Tuning a minibinder against a bacterial DapH/DapD/GlmU-related protein

The binder covers a largely hydrophobic surface on this DapH/DapD/GlmU-related protein, made of a short strand and nearby loops, with exposed backbone available for hydrogen bonding. All structures and binding effects described here come from computation, not measurement.

Target sequence: MFDVSTKLPENDSPVIIESDVWVGCNVTILKGVTIGRGAVVAAGSVVTKSVERYSIVGGVPAKKIKSRFNIDEIRLHEKALFRE

Starting binder, 93 residues: SSFILDADSVYILNPKYYKEILEKIKKIKDPEIRKRFLRAFNKGLSSSKFPSRFIGIDIADADSEERPYFETPDGKVVIFTYKQLLKYLEELQ

This is the structural model for those sequences.
Amino acid sequence: MFDVSTKLPENDSPVIIESDVWVGCNVTILKGVTIGRGAVVAAGSVVTKSVERYSIVGGVPAKKIKSRFNIDEIRLHEKALFRE
Amino acid sequence: SSFILDADSVYILNPKYYKEILEKIKKIKDPEIRKRFLRAFNKGLSSSKFPSRFIGIDIADADSEERPYFETPDGKVVIFTYKQLLKYLEELQ
């Protein structure tokens, strides 16, 4: 059974890095990847797929290690970040 | 094809593309979009430093050339190849 919920970006799409993102040194990012707001990418990672907002990812290929925050913490964090 | 980038600044890091990109921006059909992109282009040219958060990041399958990028007012960054940027600007004409 194939998971069809994930659509690959176009190979020729730009890379998008949203706000409040931390990227460690020596990270490689493939074309078409979006690094979601608040994500953390560990140093030395190879990012082959888009990174969910507020995720911590690492490795080769990069895999989700954990979420930074639960839903309520995200809401509180974004209020502080954007002064809402 | 209808995507309009909310650009605050545009950094063209390889000088050989300055003239061609500027000419594409001048041909943008919608005058308000053209004005915004001209402003963003000039702002990127007057910047005295590159954003430090990209030091040490490699984009796989990129050409050996430094990549142009847009920064939005809210801090989002969109990183193109020069071919992607030229194609995007042509779609606005």

The binder's loop from Phe54 to Asp61 runs along target Val27 to Lys31, while its third strand pairs with target Val15 to Ile17. Each mutant is compared with the incumbent, the best design so far. Mutations are always in the binder, and the contact partners named are always in the target.

The first mutant combines Gly56Thr, Asp58Arg and Ile59Val in the loop. Gly56 makes backbone hydrogen bonds with Asn26 and Val27, Asp58 does so with Val27 and Ile29, and Ile59 rests on Val15 and Ile29. The set is predicted to diminish binding. No reliable pose emerges, so the cause cannot be traced.

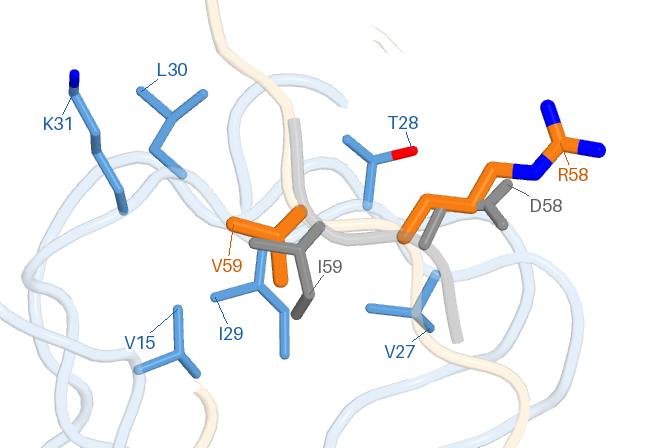
Asp58Arg and Ile59Val near target Val15 and Val27 to Lys31, with old side chains gray, new ones orange and target residues blue. In every panel, a dashed line is a polar contact in that particular model; a bond that most other predictions lack is treated as absent in the text.

Next come Ile57Val and Ile59Leu in the loop and Ile79Glu in the third strand. Ile57 touches Val23 and Ile29, Ile59 touches Val15 and Ile29, and Ile79 both packs and pairs backbones with Val15. Predicted binding falls sharply. The pose is uncertain, but a charge against hydrophobic Val15 is a plausible liability, since glutamate is costly to strip of water.

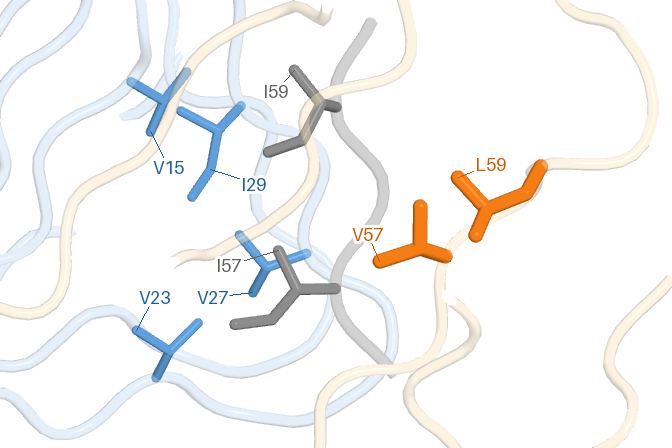
Ile57Val and Ile59Leu, overlaid on the incumbent's pose, near target Val15, Val23 and Ile29.

Phe54Met, Asp61Asn and Phe80His replace loop residues lying on Ile17 and Lys31 and a strand residue lying on Pro14. This mutant is predicted to diminish binding. The complex is poorly defined, and lost hydrophobic cover on Pro14 is only one possible explanation.

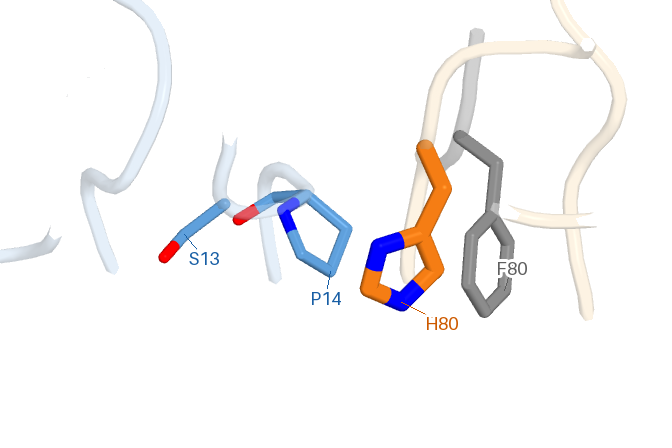
Phe80His, overlaid on the incumbent's pose, near target Ser13 and Pro14.

Asp58Glu and Ile59Val revisit the loop over Val15, Val27 and Ile29, joined by Arg67Tyr in the second strand, where the arginine sits near the like-charged Lys31. Binding is expected to weaken. Removing a repulsion evidently does not suffice, and without a trustworthy pose the loss stays unexplained.

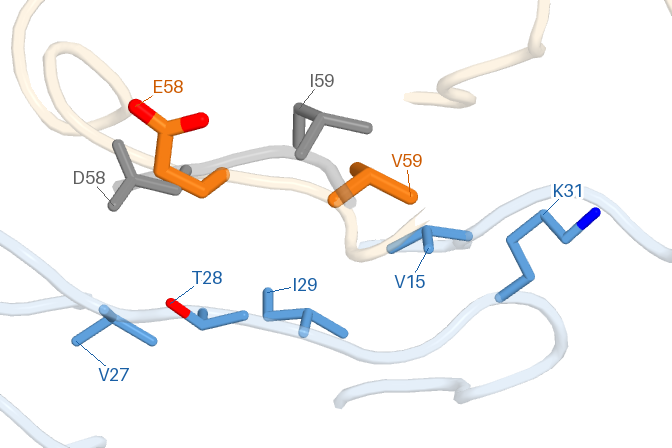
Asp58Glu and Ile59Val near target Val15, Val27, Ile29 and Lys31.

Arg53Gln in the loop and Pro68Ile in the second strand alter residues with no lasting target contact. The pair is predicted to boost binding greatly and becomes the incumbent. Gln53 only grazes Val21 and Val23, and Ile68 makes no stable contact. Meanwhile Phe54 gains Val23, Asp58 gains Thr28, and Gly56 loses its bond to Asn26. The benefit may be indirect: isoleucine suits a strand better than proline, which lacks a backbone hydrogen-bond donor. Neither mutation is tested alone.

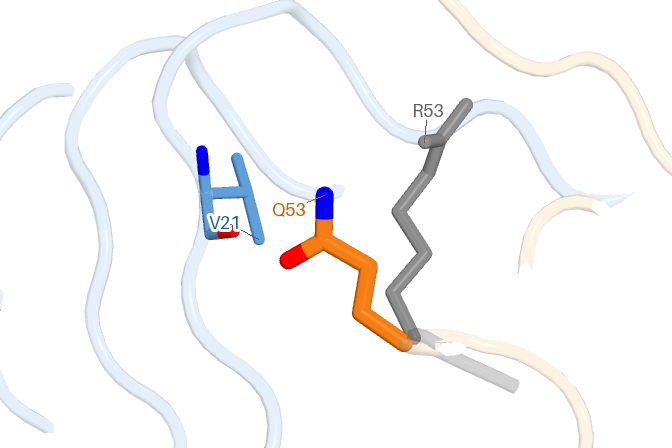
Arg53Gln near target Val21.

Gly56Thr changes a loop residue that now just brushes Val27, and Lys76Arg a third-strand residue lying on Ile16 and Glu18. Predicted binding is essentially unchanged, so the incumbent stays. Thr56 skims Gly24 through Val27, while Arg76 keeps Glu18 but loses Ile16. Both positions appear to have some latitude.

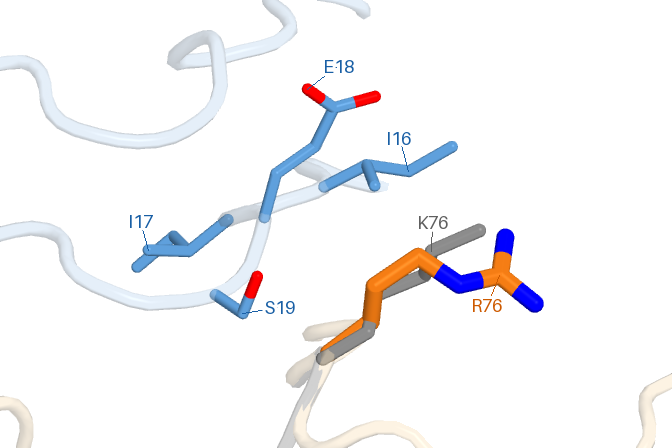
Lys76Arg near target Ile16 to Ser19.

Phe3His and Asp74Glu affect two loop residues, the first without a persistent contact and the second grazing Ser19. The prediction scarcely moves. The replacements behave like the originals, as seems reasonable at the margins of an interface.

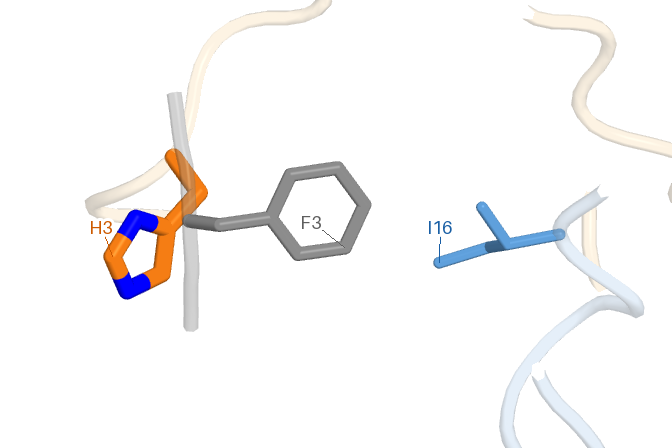
Phe3His near target Ile16.

Asp58Glu returns with Asp74Ala. Asp58 bonds to Val27 and Ile29 and leans on Thr28, while Asp74 lightly meets Ser19. These mutations are predicted to leave binding about level. Both new residues keep the same contacts, probably because position 58 works mainly through its backbone and position 74 contributes little.

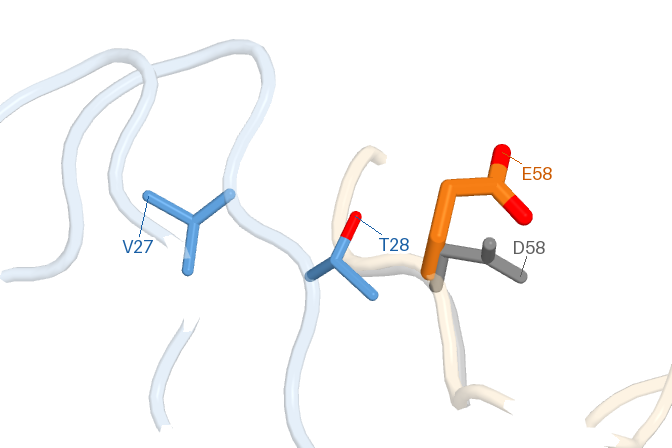
Asp58Glu near target Val27 and Thr28.

Ile57Val, Ile79Val and Phe80Met change the hydrophobic residues on Val23 and Ile29, on Val15, and on Pro14, respectively. Together they are predicted to diminish binding. Val57 and Met80 retain their partners, but Val79 keeps only its backbone bond, and binder Lys76 and Gln84 also lose packing. Smaller side chains probably fill this surface less completely.

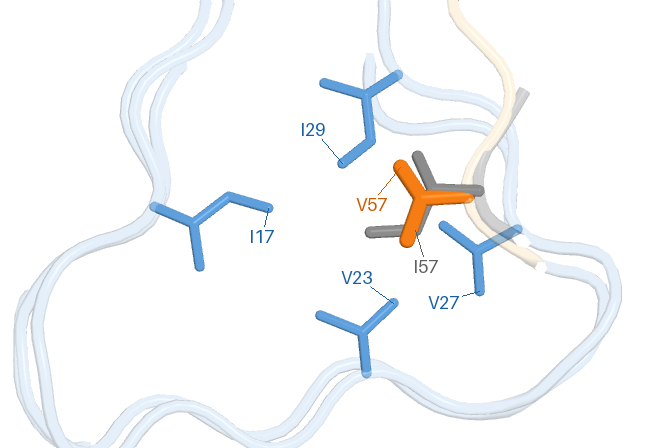
Ile57Val near target Ile17, Val23, Val27 and Ile29.

Gln53Arg, Phe54His and Asp58Arg all fall in the loop, where Gln53 grazes Val21 and Val23, Phe54 covers Ile17 and Val23, and Asp58 lies along Val27 to Ile29. A boost in binding is predicted, and all three carry forward. Arg53 has no consistent contact, His54 holds only Ile17, Arg58 preserves the aspartate's contacts, and binder Ile59 picks up Lys31. These shifts do not readily explain the gain. They do show that Gln53 is dispensable here, which hints that Ile68 mattered in the earlier pair.

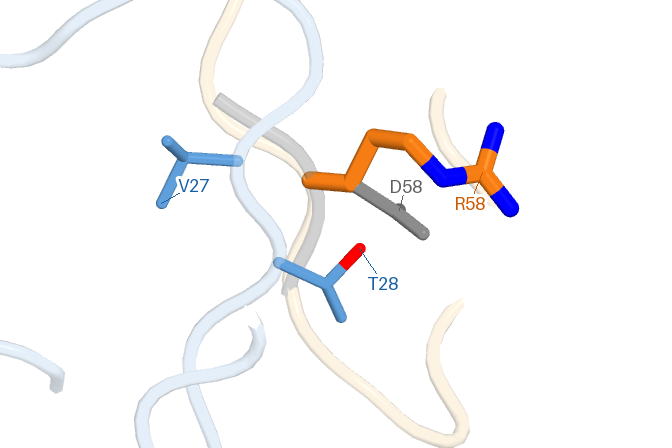
Asp58Arg near target Val27 and Thr28.

Ala60Glu, Val77Asn and Val78Ala reach both contact segments. Loop residue Ala60 bonds to Ile29 and sits against Leu30; in the strand, Val77 bonds to Ile17 and Val78 covers Pro14 and Ile16. The mutant is predicted to diminish binding severely. No dependable pose remains. Likely problems include a charge beside Leu30 and the loss of two strand-favoring valines.

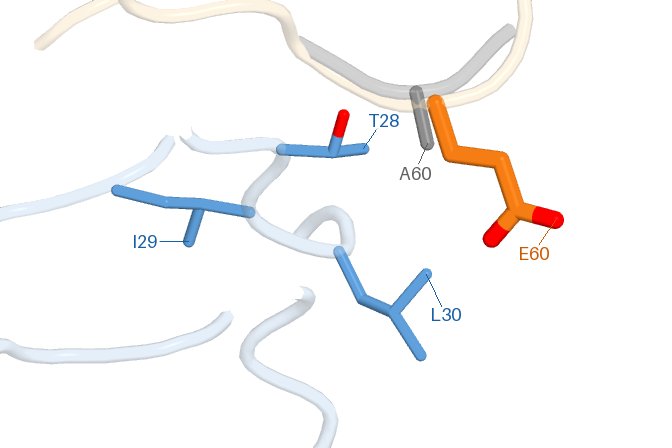
Ala60Glu near target Thr28, Ile29 and Leu30.

Ile57Val, Ile59Leu and Phe80Tyr are conservative swaps of residues touching Val23 and Ile29, Val15 and Lys31, and Pro14, respectively. Modelled binding declines. Leu59 loses Lys31, while the others keep their partners. Every mutant carrying Val57 fares worse, suggesting that isoleucine's extra carbon matters, though it never changes alone.

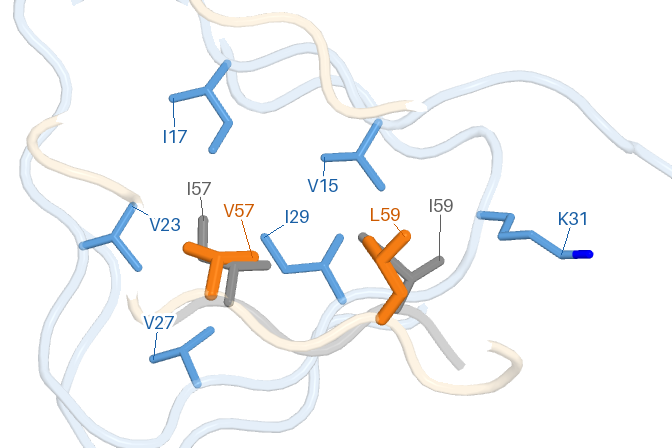
Ile57Val and Ile59Leu near target Val15, Val23, Ile29 and Lys31.

Ile57Met, Ala60Trp and Asp61Arg alter the loop where it meets Val23 and Ile29, lies against Leu30, and skims Lys31. A large drop in binding is predicted. With no credible pose, the reasons are conjecture: tryptophan may not fit where alanine lay close to the target, and arginine may repel Lys31.

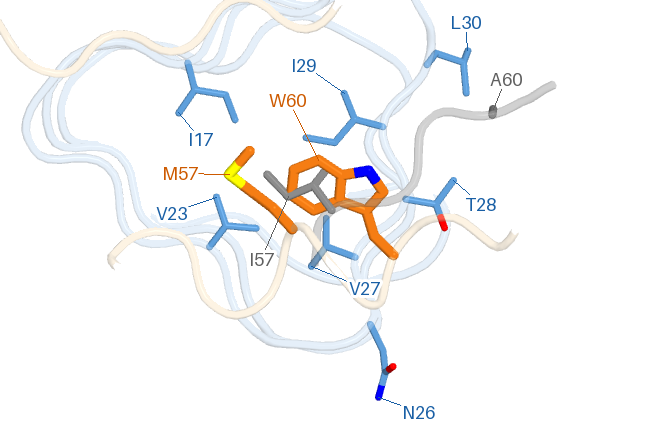
Ala60Trp and Ile57Met, overlaid on the incumbent's pose, near target Val23, Ile29 and Leu30.

Ile57Ser changes the loop residue on Val23 and Ile29, and Gly75Asn a third-strand residue brushing Ile17 to Ser19. The pair is predicted to diminish binding greatly. Asn75 keeps the same light contacts, but Ser57 only grazes Val23, Val27 and Ile29. A small polar side chain probably leaves this hydrophobic patch poorly covered, although losing glycine could also strain the binder.

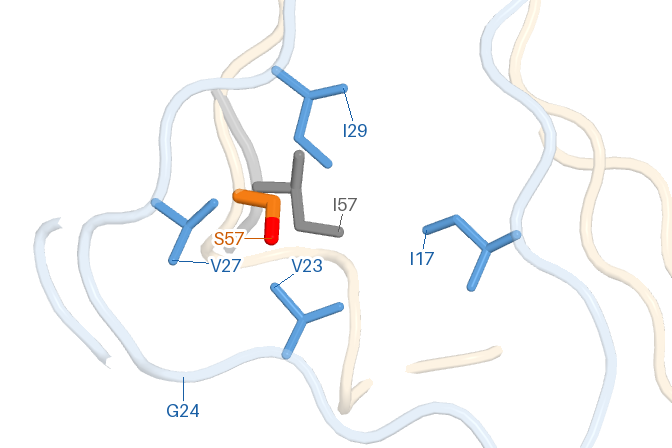
Ile57Ser near target Ile17, Val23, Val27 and Ile29.

Lys76Asp, Val78Phe and Ile79Phe rework the third strand, where the old residues touch Ile16 and Glu18, Pro14 and Ile16, and Val15, respectively. Predicted binding is far weaker. Asp76 gains a hydrogen bond to the Ser19 backbone and Phe79 reaches Ile17, but Asp76 loses Ile16 and Phe78 loses Pro14. Placing an acid beside Glu18 and bulky rings along the paired strand likely outweighs the new contacts.

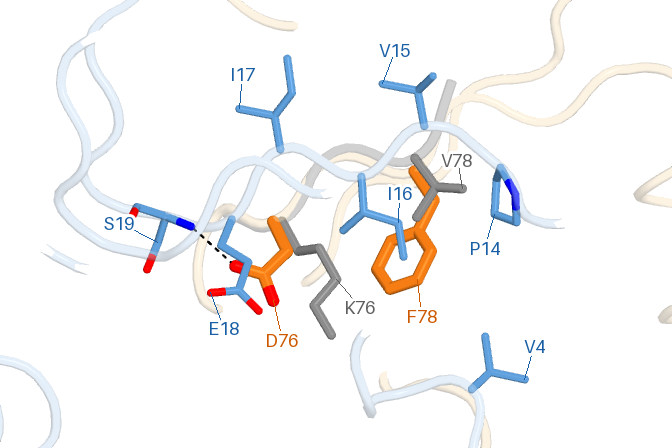
Lys76Asp and Val78Phe near target Pro14 to Ser19.

Ile59Val, Tyr69Phe and Lys76Arg change a loop residue on Val15 and Lys31, a second-strand residue with no lasting contact, and the lysine on Ile16 and Glu18. This mutant is predicted to boost binding and takes over as incumbent. Val59 keeps only Val15, Arg76 keeps only Glu18, and Phe69 stays off the interface. The contacts do not account for the gain, which may arise within the binder's fold. Val59, like Arg58, appeared in early losing mutants, so context matters.

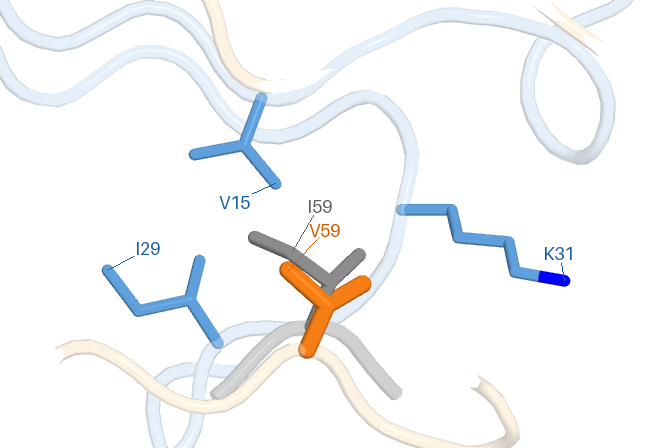
Ile59Val near target Val15, Ile29 and Lys31.

Ile4Tyr, Leu5Glu and His54Arg are all loop mutations. Ile4 grazes Phe2 and Asp3, Leu5 grazes Phe2 and Val4, and His54 lies on Ile17. They are predicted to diminish binding. Arg54 keeps Ile17 and adds a hydrogen bond to the Val21 backbone, but Tyr4 and Glu5 lose touch with the target. The changes near the binder's N-terminus may cost more than the new bond returns.

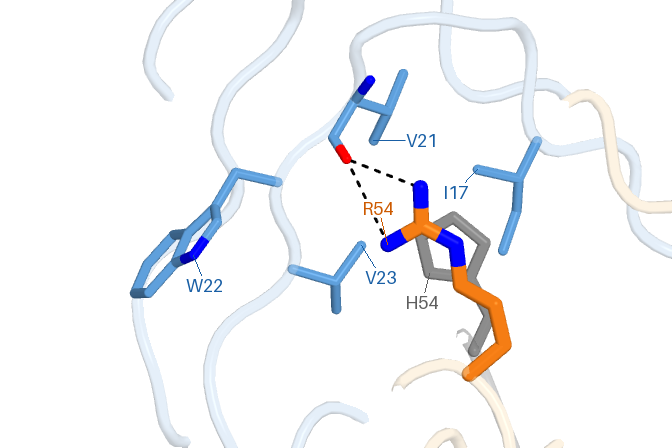
His54Arg near target Ile17 and Val21 to Val23.

Arg76Lys and Val78Ile modify the third strand over Glu18 and over Pro14 and Ile16. No appreciable change in binding is predicted, and the incumbent stands. Lys76 regains Ile16, and Ile78 keeps both partners. Either basic residue, and either branched hydrophobic one, seems acceptable.

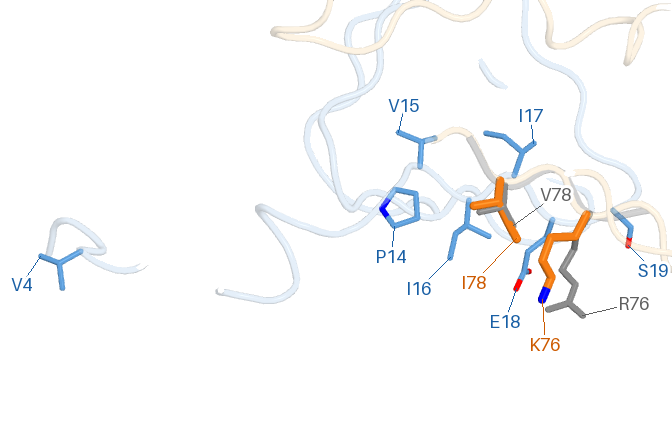
Arg76Lys and Val78Ile near target Pro14 to Ser19.

The best design overall carries Phe54His, Asp58Arg, Ile59Val, Pro68Ile, Tyr69Phe and Lys76Arg. It is predicted to bind far better than the start, with a confidently modelled interface.

Final binder: SSFILDADSVYILNPKYYKEILEKIKKIKDPEIRKRFLRAFNKGLSSSKFPSRHIGIRVADADSEERIFFETPDGRVVIFTYKQLLKYLEELQ

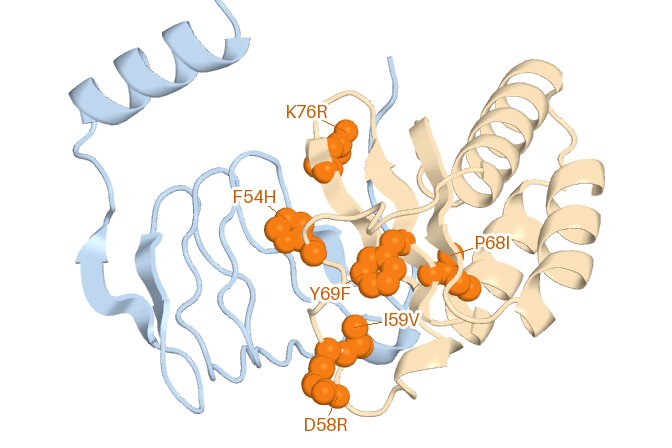
The final complex, with the target pale blue, the binder pale orange and side chains that differ from the start as orange spheres.

The predictions favor a binder that pairs backbones along two stretches: binder positions 58 and 60 with target Val27 and Ile29, and binder positions 77 and 79 with target Ile17 and Val15. Around these bonds they favor isoleucine at 57 over target Ile17, Val23 and Ile29, valine or isoleucine at 59 and isoleucine at 79 against Val15, and a small alanine at 60 beside Leu30. The strand does best with valine at 77, valine or isoleucine at 78, phenylalanine at 80 on Pro14, and a basic residue at 76 beside Glu18. In the final model, binder Gln84 and Lys87 add polar contacts to target Asp12, though neither was varied.

Position 58 accepts either charge, and the binder's second strand, with Ile68 and Phe69, may help without direct contact. The predictions disfavor shrinking 57 or 79, putting charged or bulky residues at 60 or 79, placing a ring at 78, and setting an acid beside target Glu18. Because these mutations came in groups, each preference remains an inference.